# Reshaping a minibinder against a bacterial CENP-V/GFA domain protein

The starting design is a 70-residue minibinder with three helices, set against a bacterial CENP-V/GFA domain-containing protein.

Target: MSELSVAKGSCLCGAVKVSTASMNPHVAACHCSMCRKWGGGALLGVECNDGVSFEGEENIRVYQSSEWAERGFCNKCGSHLFYRLKQNNHYYIPVGIFEEKENLVFDLQVFIEEKPRYYSFANETKNMTGEELFAMFTSSSEN

Starting binder: GKLTLLLQILKEMIKIAEVNGMSSTHEFFAGGLLDKYKNKSDEELEKILEKFKKRYEKIAKKNAKRKKNQ

The two are predicted to dock like this:
Amino acid sequence: MSELSVAKGSCLCGAVKVSTASMNPHVAACHCSMCRKWGGGALLGVECNDGVSFEGEENIRVYQSSEWAERGFCNKCGSHLFYRLKQNNHYYIPVGIFEEKENLVFDLQVFIEEKPRYYSFANETKNMTGEELFAMFTSSSEN
Amino acid sequence: GKLTLLLQILKEMIKIAEVNGMSSTHEFFAGGLLDKYKNKSDEELEKILEKFKKRYEKIAKKNAKRKKNQ
């Protein structure tokens, strides 16, 4: 897979700082209705599974968005900080939180059938429907 | 109940992603699939769970055979 990298970032007001040793530089967009309602558009994020730490955690408010996932945001400025999958403590962080800009690759869009018509990304990406995501988990794609 | 089935489905999807070397970004989108699955019947969810268990079992057998042959 892609080389993982160290990354640092913060919420808009600076009250919450985030760091990770293992940011995956592949950016994905999620067009599902929950993501669009949460942030006003597609959620463009990166995977950060190991070594995620926060400074200013007392300023993080957490919304239990489902029985398996929660979403965190800064309670001072409202910046969205993460989607966390509870079972394995894996983080998906809006990429704009991080200072890194140059070594990121936007190459995946998911739940493309839920994308409203009023926008499109010009990037060349793999575009997947929810059914195609399901098929990835049930089918032998290569071996 | 239904919540138990959904959590079991998520567990199998995570296991499949790990053994297939899939990016864990795909694991986050599994959560989005579960949001859609809330509207399915228990019978449909049981079928989905069985498909994922069988898929994982196939991958695990293949990996164990490769490990023994090395």

Helix 2 runs through the middle of the interface, touching the target's strands and its helix around Phe134. Helix 1 leans on the target's Trp68 loop, while helix 3 lies along target Phe134 to Ser140. All complexes here are modelled, and every binding outcome is a prediction drawn from them.

Each trial makes swaps in the current lead, initially the starting binder, and is compared with it.

## Helix 2 and its flanking helices

Trial 1. Do leucine 7 to tyrosine and glutamate 27 to lysine strengthen, weaken or preserve binding?

Result: They weaken it, by this estimate. Tyr7 gives up leucine's contact with target Trp68. Lys27 rests against target His90 but loses glutamate's hydrogen bonds to it and to target Asn88. Either loss could be responsible.

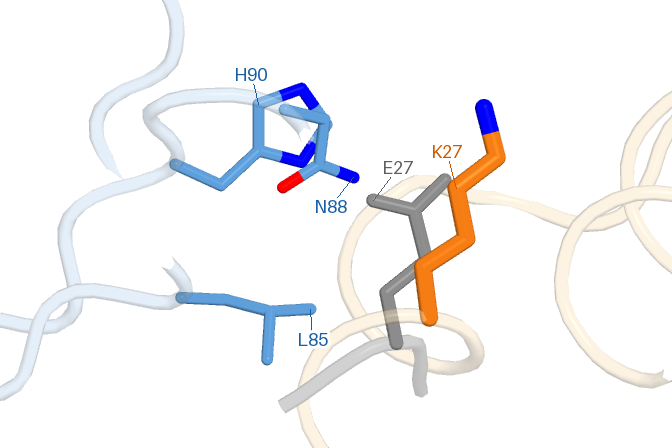
Glutamate 27 to lysine near target Asn88 and His90, with the old side chain gray, the new one orange and target residues blue. Only one of the repeated predictions is pictured each time, with dashes for its possible hydrogen bonds; some don't hold up in repeat predictions, and the text doesn't count them.

Trial 2. Does the glycine 32 to isoleucine variant lose affinity?

Result: No, it gains predicted affinity and becomes the current lead. Glycine only grazed target Phe111, whereas isoleucine packs against target Cys32, Tyr83 and Phe111. The branched hydrocarbon probably fills space that glycine left empty.

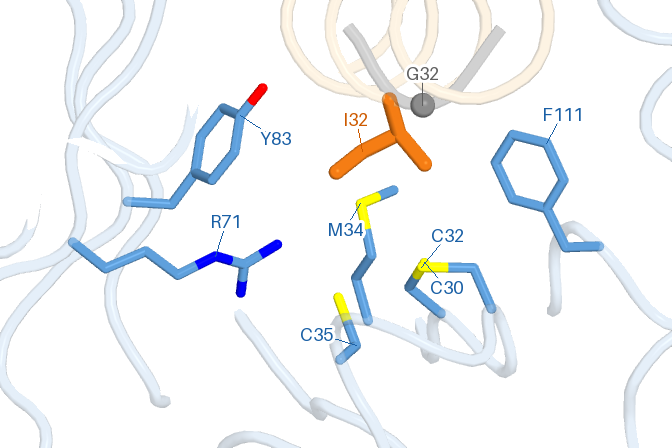
Glycine 32 to isoleucine, with target Cys32, Tyr83 and Phe111.

Trial 3. With threonine 25 to arginine and glycine 31 to alanine, is binding kept, gained or lost?

Result: A gain is expected, and both swaps carry forward. Arg25 trades threonine's side-chain hydrogen bond to target Glu47 for a salt bridge with target Asp107, a bond to target His26's backbone and packing on target Leu108. Ala31 keeps its backbone bond to target Trp68 and adds contact with target Tyr83. Both may contribute.

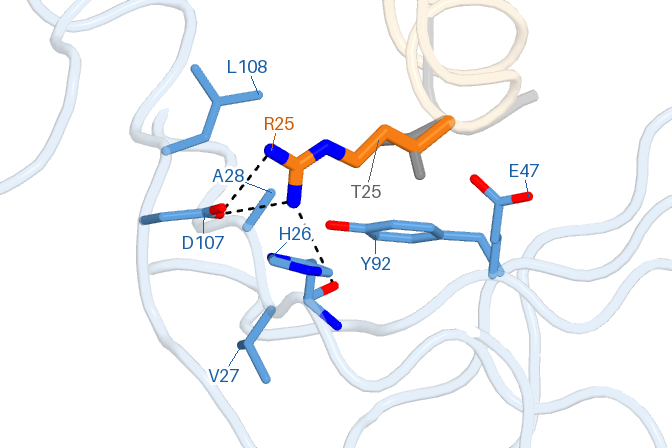
Threonine 25 to arginine, with target His26, Glu47, Asp107 and Leu108.

Trial 4. How does binding shift, if at all, with phenylalanine 52 to isoleucine?

Result: It shifts upward in the model, and Ile52 joins the current lead. Phenylalanine pressed on target Phe134, Phe137 and Thr138, while isoleucine only brushes the last two. A smaller residue may let the helices settle better, but the contacts don't explain the gain.

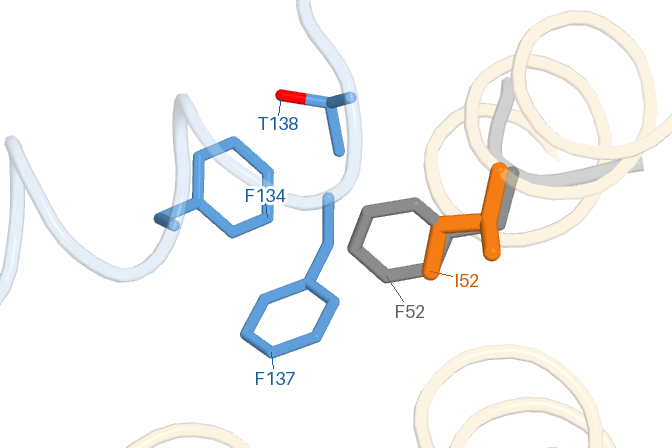
Phenylalanine 52 to isoleucine, with target Phe134, Phe137 and Thr138.

Trial 5. What do alanine 30 to leucine, alanine 31 to valine and leucine 34 to asparagine do to binding?

Result: They weaken it sharply, by this estimate. Leu30 adds contact with target Leu133, but Val31 loses the backbone bond to target Trp68 and moves from target Tyr83 to Leu85. Polar Asn34 hardly reaches the tryptophan that leucine covered. Crowding and lost hydrophobic contact are both plausible causes.

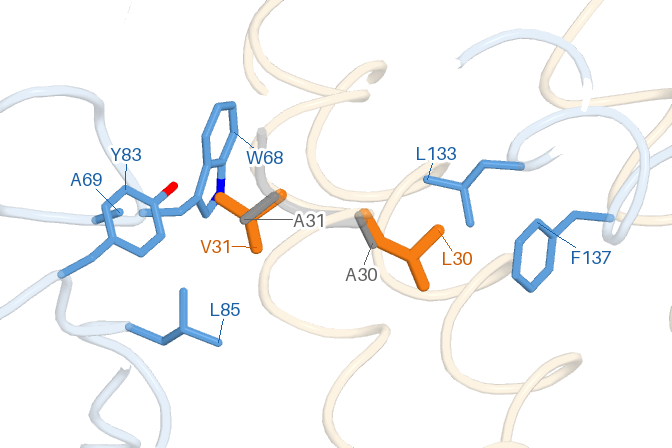
Alanine 30 to leucine and alanine 31 to valine, with target Trp68, Tyr83, Leu85 and Leu133.

Trial 6. Do glutamate 27 to serine and phenylalanine 29 to glutamine cost affinity?

Result: Yes, predicted affinity is lost. Ser27 still bonds to target His90, but no longer to target Asn88. Gln29 retains target Val110 and Leu133 while losing target Ala28 and Tyr92, and its polar amide probably suits this greasy patch poorly.

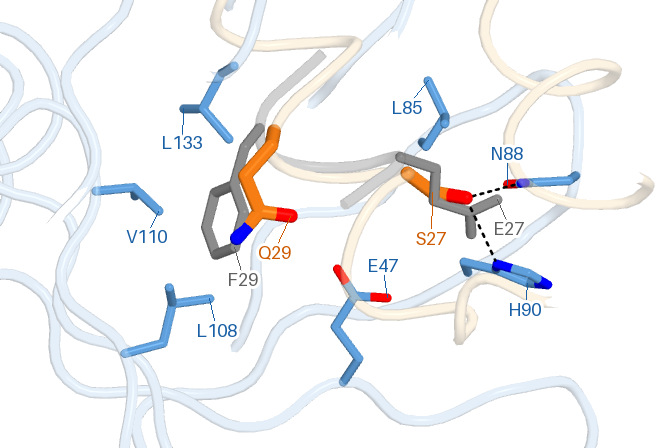
Glutamate 27 to serine and phenylalanine 29 to glutamine, with target Asn88, His90, Val110 and Leu133.

## The outer rim and the aromatic patches

Trial 7. Should lysine 62 to glutamate keep, gain or lose binding?

Result: It is predicted to keep it, so the current lead stays. The salt bridge to target Glu142 disappears, and glutamate finds no lasting partner. That pairing, near the target's tail, apparently contributes little.

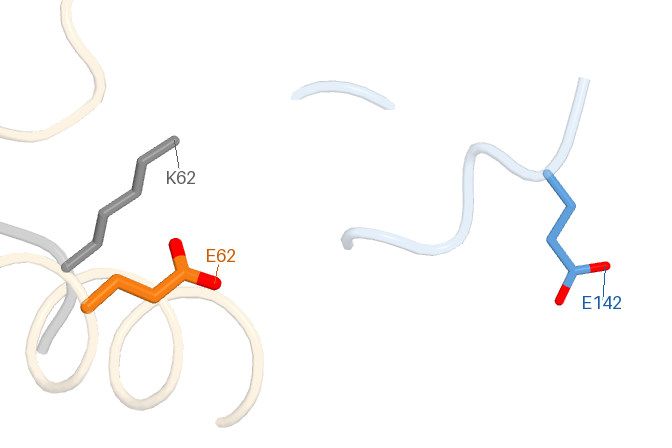
Lysine 62 to glutamate, with target Glu142.

Trial 8. Which way, if any, does leucine 33 to phenylalanine move binding?

Result: Modelled binding shifts downward. The ring keeps leucine's contacts with target Phe111, Gly130 and Phe134 but misses target Leu133, and binder Ala31 loses target Tyr83. Both side chains are hydrophobic, so shape is the likely problem.

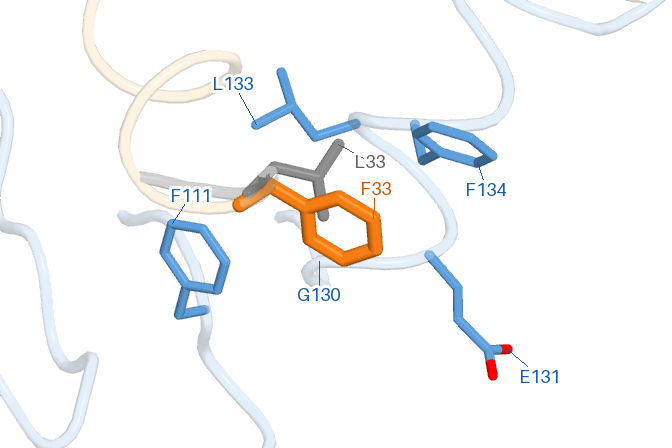
Leucine 33 to phenylalanine, with target Phe111, Gly130, Leu133 and Phe134.

Trial 9. Does phenylalanine 28 to valine strengthen, weaken or preserve binding?

Result: It weakens it, by this estimate. Phenylalanine spans target Glu47, Tyr83, Leu85, His90, Tyr91 and Tyr92. Valine reaches only target Tyr83 and Tyr92, probably leaving this broad aromatic pocket underfilled.

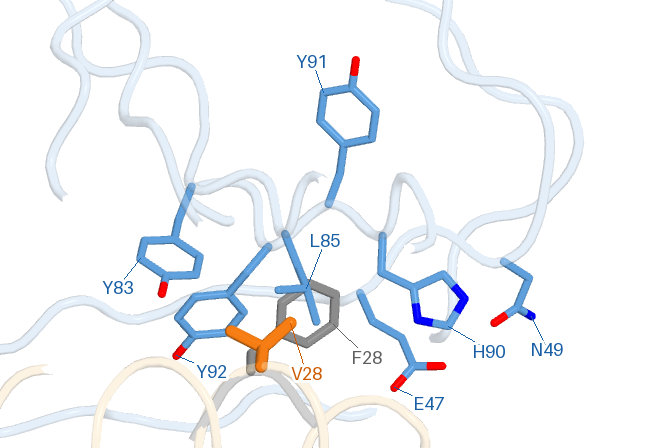
Phenylalanine 28 to valine, with target Tyr83, Leu85, His90, Tyr91 and Tyr92.

Trial 10. Is affinity lost with leucine 3 to glycine, isoleucine 52 to valine and arginine 55 to histidine?

Result: No, predicted affinity is preserved, and the current lead is unchanged. Gly3 mostly lets go of target Glu67, and Val52 touches the target as lightly as isoleucine did. His55 keeps arginine's bond to the backbone of target Met136 but drops the one to target Ser139. These edges seem forgiving.

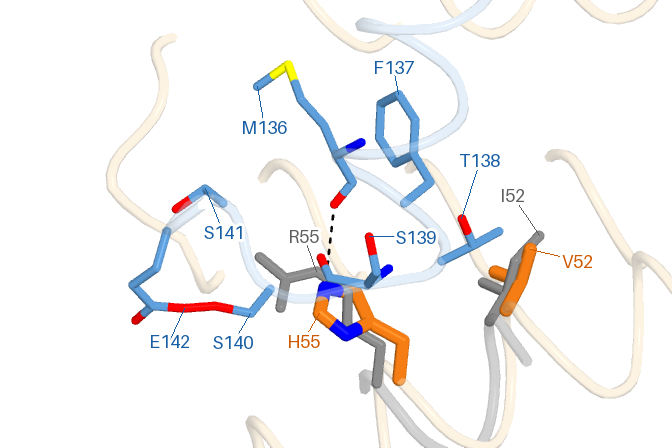
Isoleucine 52 to valine and arginine 55 to histidine, with target Met136, Phe137, Thr138 and Ser139.

Trial 11. Will leucine 3 to phenylalanine, glutamate 27 to leucine and tyrosine 37 to tryptophan keep, gain or lose binding?

Result: A loss is expected. Phe3 adds contact with target Trp68, and Trp37 sits on target Phe134 as tyrosine did. Leu27 touches target Leu85 but cannot hydrogen bond to target Asn88 or His90. That echoes the earlier replacements of Glu27, though none was tested alone.

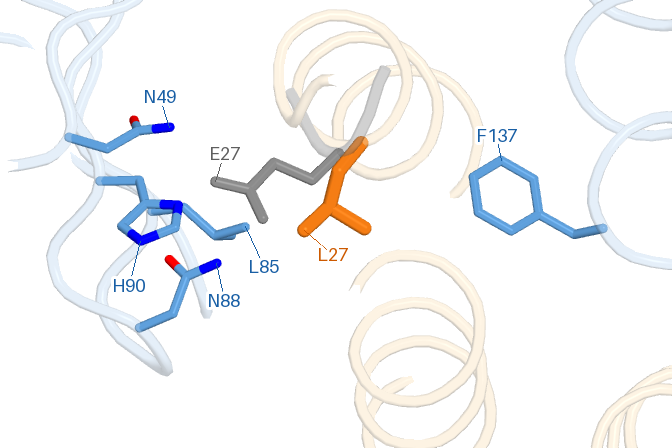
Glutamate 27 to leucine, with target Leu85, Asn88 and His90.

## Around the target's loops and C-terminal helix

Trial 12. Does binding shift with aspartate 35 to glutamate?

Result: It shows no real shift in the model, and the swap is left behind. The longer side chain keeps target Met34 and Trp68 and adds hydrogen bonds to target Ser65 and Tyr83. The cost of shedding water and fixing a flexible chain may offset those bonds.

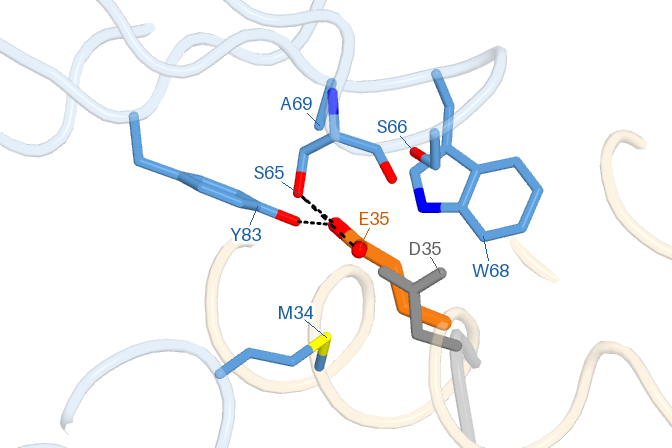
Aspartate 35 to glutamate, with target Met34, Ser65, Trp68 and Tyr83.

Trial 13. Does arginine 55 to glutamine strengthen, weaken or preserve binding?

Result: It preserves it, by this estimate, and Arg55 stays. Glutamine loses the bonds to the backbone of target Met136 and Ser139 but still lies against target Phe137. As with histidine, arginine's full bonding looks dispensable.

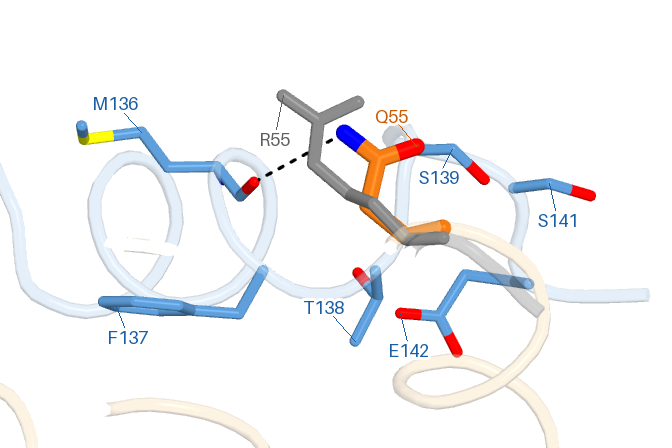
Arginine 55 to glutamine, with target Met136, Phe137 and Ser139.

Trial 14. Does combining histidine 26 to tyrosine, tyrosine 37 to methionine and lysine 62 to glutamate lose affinity?

Result: No, predicted affinity rises, and all three enter the current lead. Histidine touched only target Met136, while Tyr26 also covers target Leu108 and Leu133. Met37 keeps the contact with target Phe134, and Glu62 again gives up its salt bridge. Since that swap was neutral alone, tyrosine's wider hydrophobic contact is a plausible cause, but it cannot be separated from Met37.

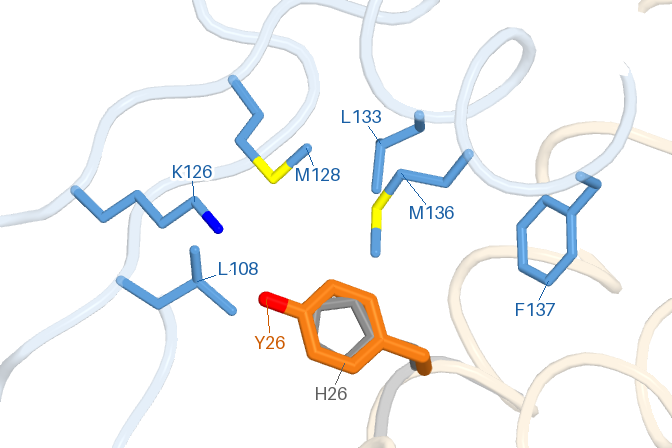
Histidine 26 to tyrosine, with target Leu108, Leu133 and Met136.

Trial 15. Is binding kept, gained or lost with lysine 11 to serine?

Result: The model expects it to be kept, and the current lead stands. Serine forms a hydrogen bond with target Gln87, which lysine only skimmed. Water may serve that loop residue about equally well.

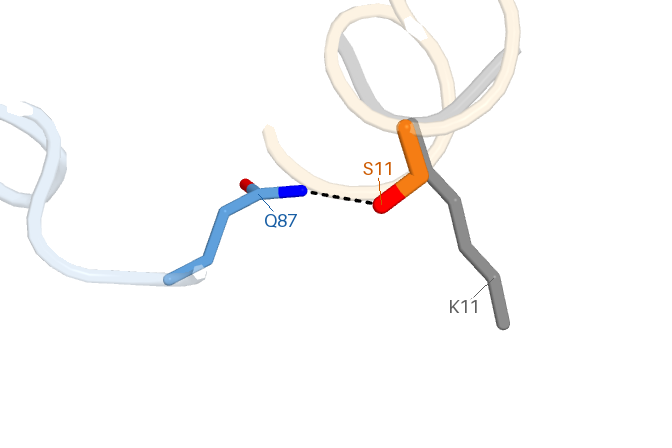
Lysine 11 to serine, with target Gln87.

Trial 16. How does binding respond to isoleucine 14 to phenylalanine plus aspartate 35 to glutamate?

Result: Predicted binding holds level, and neither swap is adopted. Isoleucine grazed target Asn88, whereas Phe14 packs on target Leu85, and Glu35 again bonds to target Ser65 and Tyr83. Losses elsewhere, including binder Ser23's bond to target Glu47, may cancel any benefit.

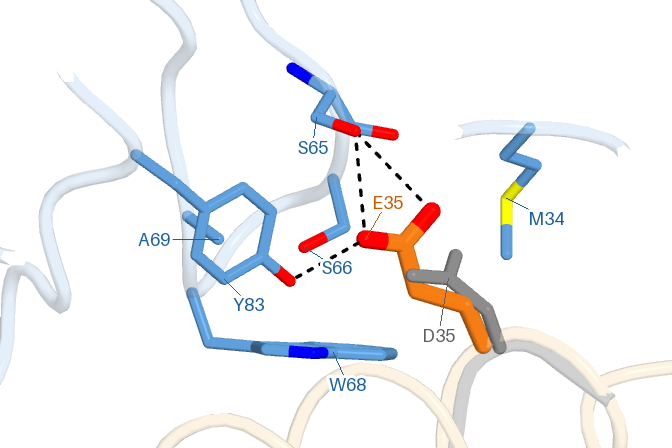
Aspartate 35 to glutamate, with target Ser65, Trp68 and Tyr83.

Trial 17. Does leucine 3 to isoleucine strengthen, weaken or preserve binding?

Result: It preserves it, by this estimate, so Leu3 remains. The two similarly sized side chains both rest on target Glu67, leaving the interface essentially unchanged.

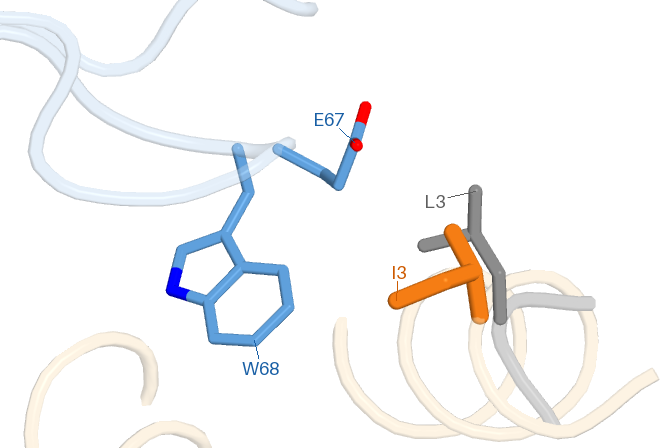
Leucine 3 to isoleucine, with target Glu67 and Trp68.

## What this target wants

The best design comes from trial 14 and carries Arg25, Tyr26, Ala31, Ile32, Met37, Ile52 and Glu62. It is predicted to bind far better than the start, with a confidently modelled interface.

Final binder: GKLTLLLQILKEMIKIAEVNGMSSRYEFFAAILLDKMKNKSDEELEKILEKIKKRYEKIAKENAKRKKNQ

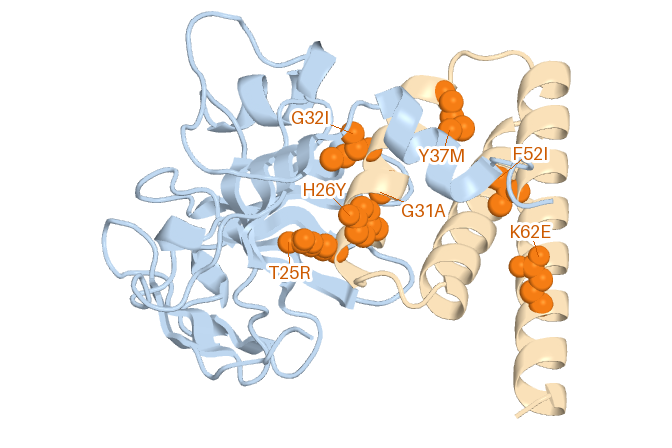
The final complex, with the target pale blue, the binder pale orange and side chains that differ from the start as orange spheres.

The predictions favor a closely fitted helix 2. Single swaps support a large aromatic at binder position 28 against the target's tyrosines, isoleucine at 32 beside target Phe111, and leucine over phenylalanine at 33. On helix 3, they favor a smaller aliphatic residue at 52.

Combined swaps suggest, less firmly, arginine at binder position 25 facing target Asp107, tyrosine at 26 over target Leu108 and Leu133, and glutamate at 27 bonding to target Asn88 and His90. They also favor keeping binder positions 30 and 31 small, and 7, 29 and 34 hydrophobic.

The changes to avoid are shrinking the binder's Phe28, enlarging Leu33 and, probably, removing Glu27's hydrogen bonds or crowding the middle of helix 2. Binder positions 3, 11, 35, 55 and 62 look more tolerant, and the extra hydrogen bonds at 11 and 35 bring no predicted gain.